The starting design is a 73-residue minibinder whose two helices rest against a MarR family transcriptional regulator.

Target: MDADHAVERLTRSIEDFNSVFIRLPGTDRLSFSALSVLHTLSRRGPCRLSELVRTEQIKQPALTAAVSKLERDRLLVRGPDPSDGRAVLLSLTDIGRQLVVGRHTERADRLRALIDQLPAGRRKRLLGIAGVLDDIVSLADQQRPTDRQDPDHRQDLDDERTRP

Starting design: SRRRRILKRMIKRVIRLYLRALSRRNEAEEELEKVPPGSRRARMNERRIRMNERIMERLARVLERLDRELAAA

Modelled complex:
Amino acid sequence: MDADHAVERLTRSIEDFNSVFIRLPGTDRLSFSALSVLHTLSRRGPCRLSELVRTEQIKQPALTAAVSKLERDRLLVRGPDPSDGRAVLLSLTDIGRQLVVGRHTERADRLRALIDQLPAGRRKRLLGIAGVLDDIVSLADQQRPTDRQDPDHRQDLDDERTRP
Amino acid sequence: SRRRRILKRMIKRVIRLYLRALSRRNEAEEELEKVPPGSRRARMNERRIRMNERIMERLARVLERLDRELAAA
């Protein structure tokens, strides 16, 4: 009974915190789709558009538009895929990598400014939960759904040649 | 080394300036889409786009030079 109320409260609190947390680096005017592409390229290295569509769970028109804008902004580049010379890989530029790093740093600084307004005891408790959050993420990764192949693996999605 | 630290600081500043110019160009593009073509506000935003694109181009050239110097340091 009390545990069920505590989990429900925690769930709502995490949702509200995440809404704030996502917006902490609020100076950039990049779309969610653009930020997702940058983040994925930062974590995984070069990717095809089709891999981003599967990974990001974002509709293909939004991803295509985001990639085109990031290319115009010199935050990513297109290059040939060594395994298939007719396919195109997307990769971050140095500026794109620095944007991702800078957003993390700004988020940390702005979070710090909020934390500094807490009473010392609450500040200590909040800073101390990082390990618990890491544990939850690790548990979720161990219980990830099966790696069934996406039935939609058509070559048309992977072929960026029609763009040039 | 001291030279490498100086170069890294300069690179961070150039990237920050680049991203600021990029943000201003994007703002002007959004405003341009909201106004009638050929209007005074359209021409103002077209000028802002061009100005910030020139700034971005110059900063990208500076960054290329600094990256080469850092690699050689």

On the binder's first helix, Ile15, Tyr18, Leu19 and Leu22 lie against the target's Gln98, Ile95, Leu99 and Asp73, respectively. Further along, Arg25 pairs with target Asp73, Asn26 hydrogen-bonds to target Lys69, and Glu27 and Glu30 form salt bridges with target Arg29. The second helix adds Leu63 against target Ile95. All structures and outcomes are computed rather than measured, with changes in binding judged by how a structure prediction model scores each interface.

The first design puts arginine in place of Glu30 and is far superior by the score, becoming the incumbent. A salt bridge with target Arg29 gives way to contact between like charges, which hardly explains the gain. The cause may be a better seating of the whole helix: Ile15 now reaches target Asp94, Leu19 reaches target Gln98, and Ser23 hydrogen-bonds to the backbone of target Thr27.

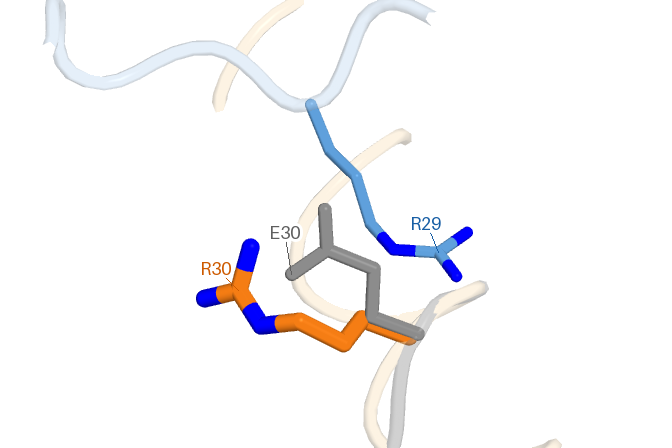
Arginine (orange) in place of Glu30 (gray, from the old binder laid onto the new pose), beside target Arg29 (blue). Each close-up shows one of several predicted models, with close polar atoms joined by dashes; a bond that most other predictions lack is treated as absent in the text.

Lysine in place of Leu22 is far inferior to the incumbent. Leucine touches target Asp73 and Leu75; lysine gives up Leu75 and bridges to target Asp28. The new ion pair apparently cannot repay the loss of hydrophobic contact and of interactions elsewhere, including Glu57's with target Arg74.

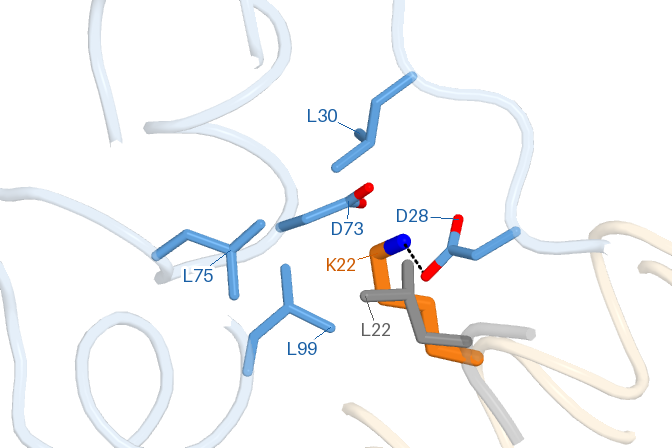
Lysine in place of Leu22, with target Asp28, Asp73 and Leu75.

With aspartate in place of both Tyr18 and Asn26, the score is far inferior. Position 26 still touches target Arg29, but position 18 keeps only target Ile95, losing Arg74 and a hydrogen bond to the Asp73 backbone. A short acid probably makes a poor substitute for a broad ring, although either mutation could contribute.

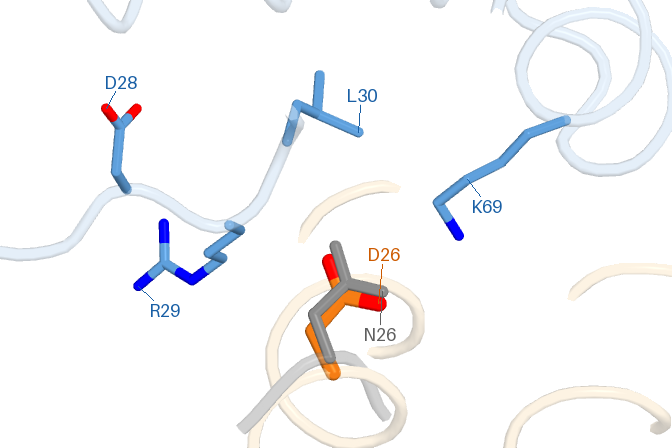
Aspartate in place of Asn26, with target Asp28, Arg29 and Lys69.

Histidine in place of Glu57 scores level with the incumbent, which stays. The second helix's salt bridge to target Arg74 fades to a glancing contact, while Glu27 gains one with target Arg29. The Arg74 pairing looks dispensable.

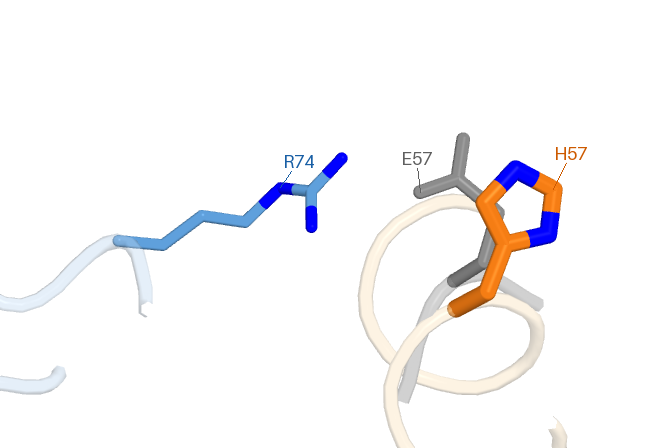
Histidine in place of Glu57, beside target Arg74.

Glutamine in place of Leu19 leaves the design far inferior by the score. Leucine nestles among target Ile95, Gln98 and Leu99, whereas with glutamine the model cannot place the binder reliably. A polar amide likely suits this largely hydrophobic patch poorly.

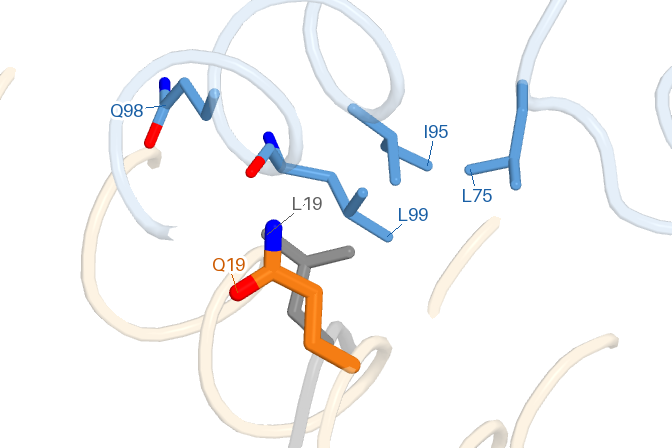
Glutamine in place of Leu19, with target Leu75, Ile95, Gln98 and Leu99.

Threonine in place of Glu57, together with alanine in place of Leu63, is inferior. Both positions let go of the target, at Arg74 and Ile95 respectively. Since histidine was tolerated at 57, the lost leucine contact is the likelier cause, but it is not tested alone.

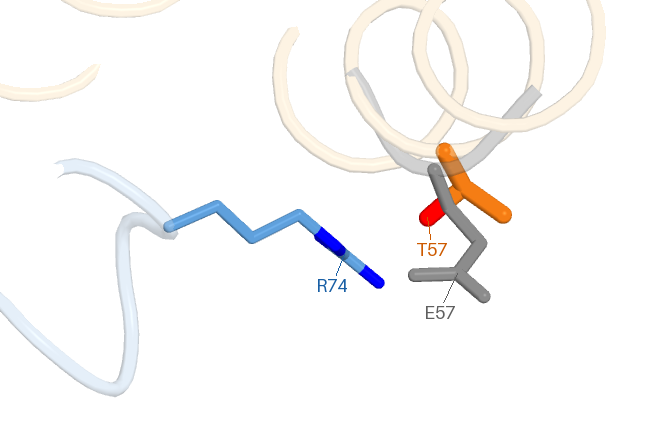
Threonine in place of Glu57, near target Arg74.

Glutamate in place of Arg13 and glycine in place of Ser23 give a superior design, and both carry forward in the new incumbent. Position 13 has no lasting target contact either way. Glycine gives up serine's hydrogen bond and only brushes the target's Thr27, Asp28 and Arg29. Extra room for that loop or a less positive binder might help, but the contacts do not single out either mutation.

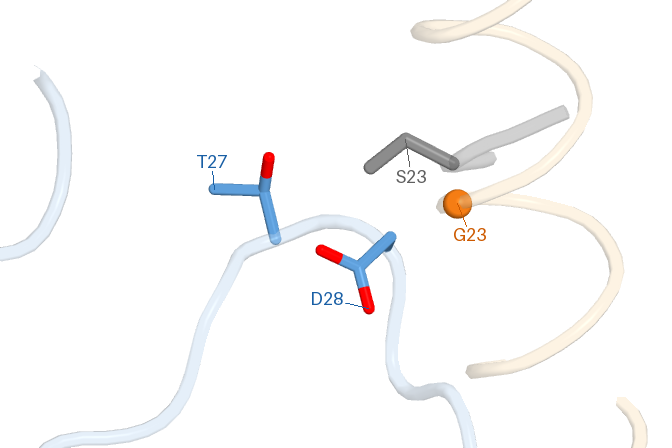
Glycine in place of Ser23, beside target Thr27 and Asp28.

Leucine in place of Tyr18, with lysine in place of Met56, is far inferior to this incumbent. Lys56 turns a faint contact with target Asp73 into a salt bridge and hydrogen-bonds to the backbone of target Arg72. Leu18, however, keeps Ile95 while losing Arg74 and the bond to Asp73, and the first helix loses hydrogen bonds elsewhere. Hydrophobicity alone may not suffice at 18.

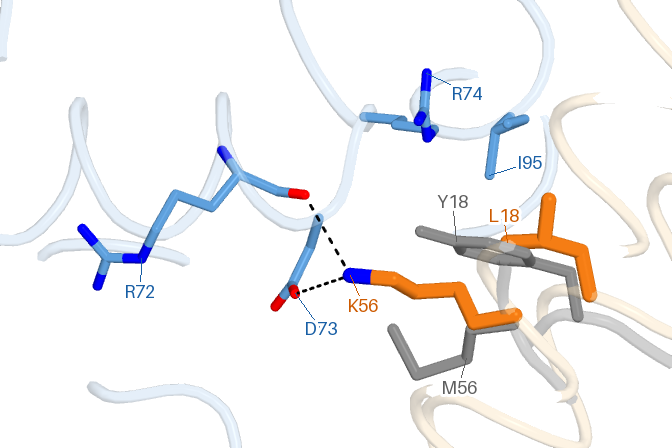
Leucine in place of Tyr18 and lysine in place of Met56, with target Arg72, Asp73, Arg74 and Ile95.

The design with phenylalanine in place of Leu19 and proline in place of Glu27 scores as far inferior. Phenylalanine keeps leucine's partners, and proline sits closer to target Arg29. Polar contacts form nearby, but Lys12 loses its backbone hydrogen bond to target Gln98 and Ile15 leaves target Asp94. The bulkier ring, or proline's disruption of the helix, could be responsible.

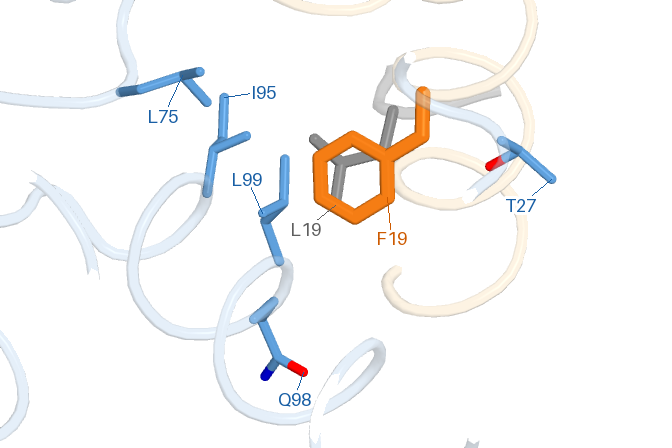
Phenylalanine in place of Leu19, with target Leu75, Ile95, Gln98 and Leu99.

Alanine in place of Lys12 and leucine in place of Met56 are together far inferior. The backbone bond to target Gln98 and the light touch on target Asp73 both disappear. The binder also shifts, and Asn26 and Arg30 lose their hydrogen bonds to the target's loop, so the effect seems to extend well beyond the mutated sites.

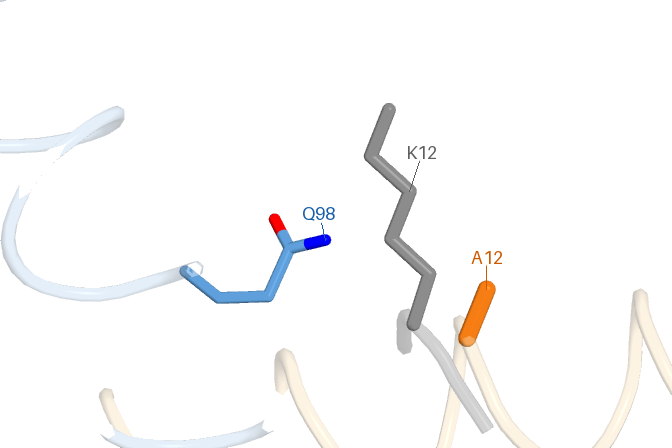
Alanine in place of Lys12, near target Gln98.

For glutamine in place of Lys12 with asparagine in place of Tyr18, the result is far inferior by the score. Position 12 no longer holds target Gln98, and Asn18 retains only target Ile95, without Asp73 or Arg74. Either loss could account for the drop.

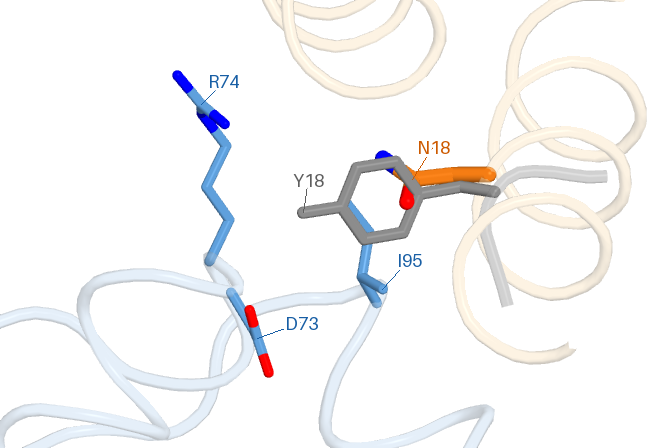
Asparagine in place of Tyr18, with target Asp73, Arg74 and Ile95.

Leucine in place of Arg30 leaves the score essentially unchanged and is not kept. It still lies against target Arg29, without arginine's hydrogen bond to that residue's backbone. In this incumbent, neither that bond nor the positive charge appears necessary.

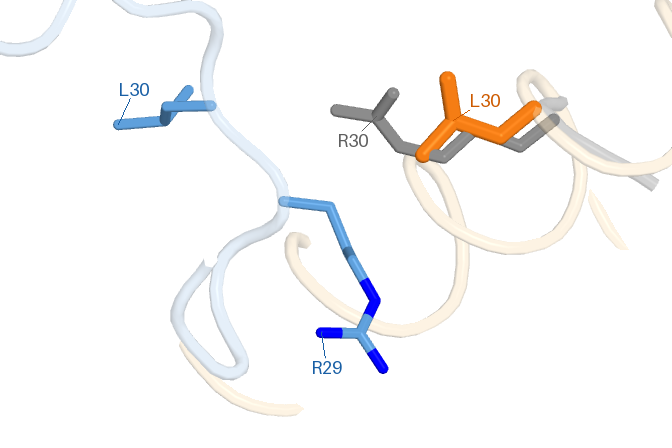
Leucine in place of Arg30, with target Arg29 and Leu30.

Combining threonine in place of Ile15 with tyrosine in place of Arg25 proves far inferior. Threonine keeps target Ile95 and Gln98 but loses Asp94; tyrosine forfeits the salt bridge to target Asp73 and merely grazes Lys69. The binder's Glu29 and Glu57 lose their salt bridges too. Reduced hydrophobic bulk and weaker charge pairing may both contribute.

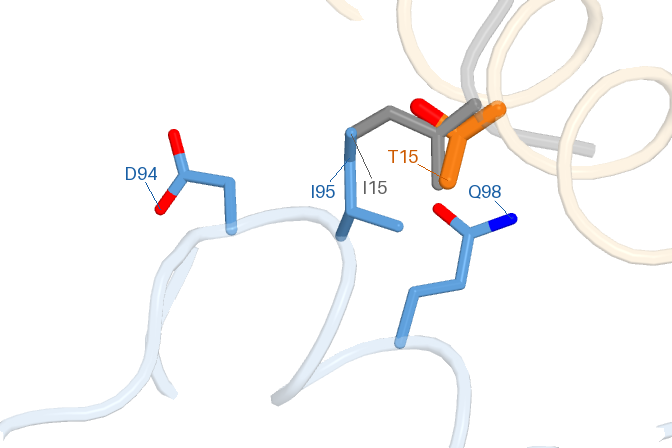
Threonine in place of Ile15, with target Asp94, Ile95 and Gln98.

Serine in place of Lys12, with glutamate in place of Arg30, roughly ties the incumbent, which remains. Serine preserves the backbone bond to target Gln98 and adds side-chain hydrogen bonding, while glutamate restores the original salt bridge to target Arg29. Arginine's early advantage may therefore depend on the surrounding sequence, or serine may offset its loss.

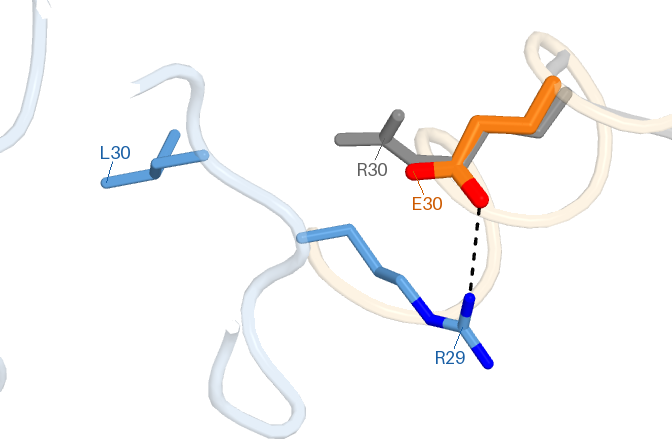
Glutamate in place of Arg30, with target Arg29 and Leu30.

Leucine in place of Arg25 is inferior by the score. Arginine bridges to target Asp73 while sitting near the like-charged Lys69, and leucine engages neither. The attraction evidently outweighs the repulsion, a reading that also fits the tyrosine variant.

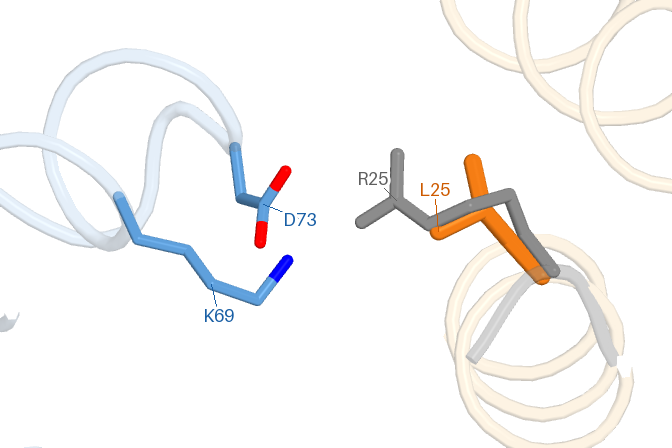
Leucine in place of Arg25, with target Lys69 and Asp73.

With histidine in place of Lys12, the design is far inferior. The backbone bond to target Gln98 vanishes and nothing replaces it. Any of these residues could supply that backbone group, so the side chain presumably matters through how it positions the helix.

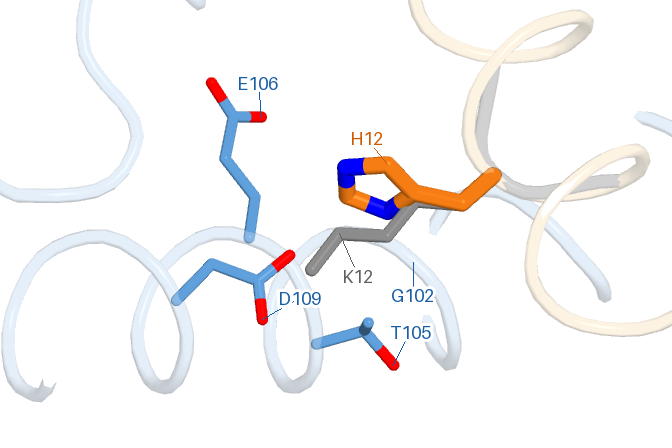
Histidine in place of Lys12, with the old binder laid onto the new pose, near target Gly102, Thr105, Glu106 and Asp109.

Phenylalanine in place of Tyr18 scores on a par with the incumbent and is not adopted. The hydrogen bond to the backbone of target Asp73 goes, but the ring still spans Arg74 and Ile95. Aspartate, leucine and asparagine all lost Arg74, suggesting that the ring matters more than the hydroxyl, though each came with a second mutation.

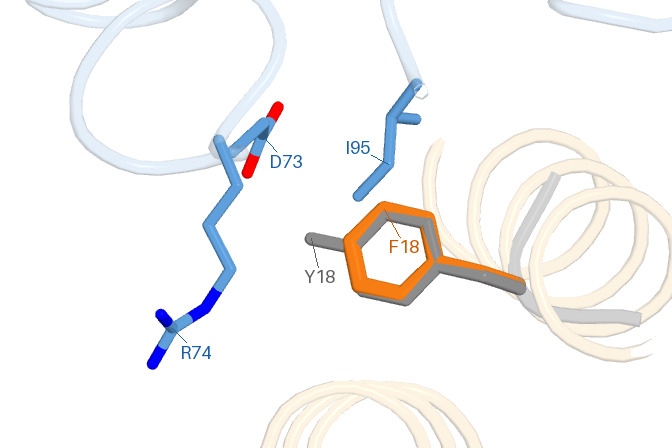
Phenylalanine in place of Tyr18, with target Asp73, Arg74 and Ile95.

The best design overall carries glutamate in place of Arg13, glycine in place of Ser23 and arginine in place of Glu30. It is far superior to the start by the score, and its interface is predicted with confidence.

Final design: SRRRRILKRMIKEVIRLYLRALGRRNEAERELEKVPPGSRRARMNERRIRMNERIMERLARVLERLDRELAAA

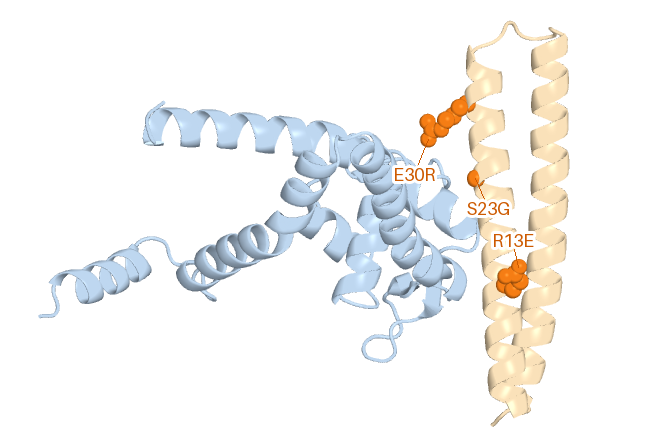
The final complex, with the target in pale blue, the binder in pale orange and the side chains that differ from the start as orange spheres.

For this target, the predictions favor a binder helix with a well-fitted hydrophobic face: leucine at 19 against target Ile95, Gln98 and Leu99, leucine at 22 against Asp73 and Leu75, and an aromatic ring at 18 across Arg74 and Ile95. Ile15 and Leu63 are probably worth keeping on target Ile95, though the evidence comes from paired mutations. At the edges, the predictions favor arginine at 25 for target Asp73, and a residue at 12 that preserves the backbone bond to target Gln98, as lysine and serine do. Glu13 and Gly23 are favored as a pair, while positions 30 and 57 allow some variety. The changes to avoid are polar or charged replacements on the hydrophobic face, histidine at 12 and, less certainly, phenylalanine at 19 or proline at 27. A new salt bridge is no assurance of better predicted binding, particularly when it comes at the expense of packing.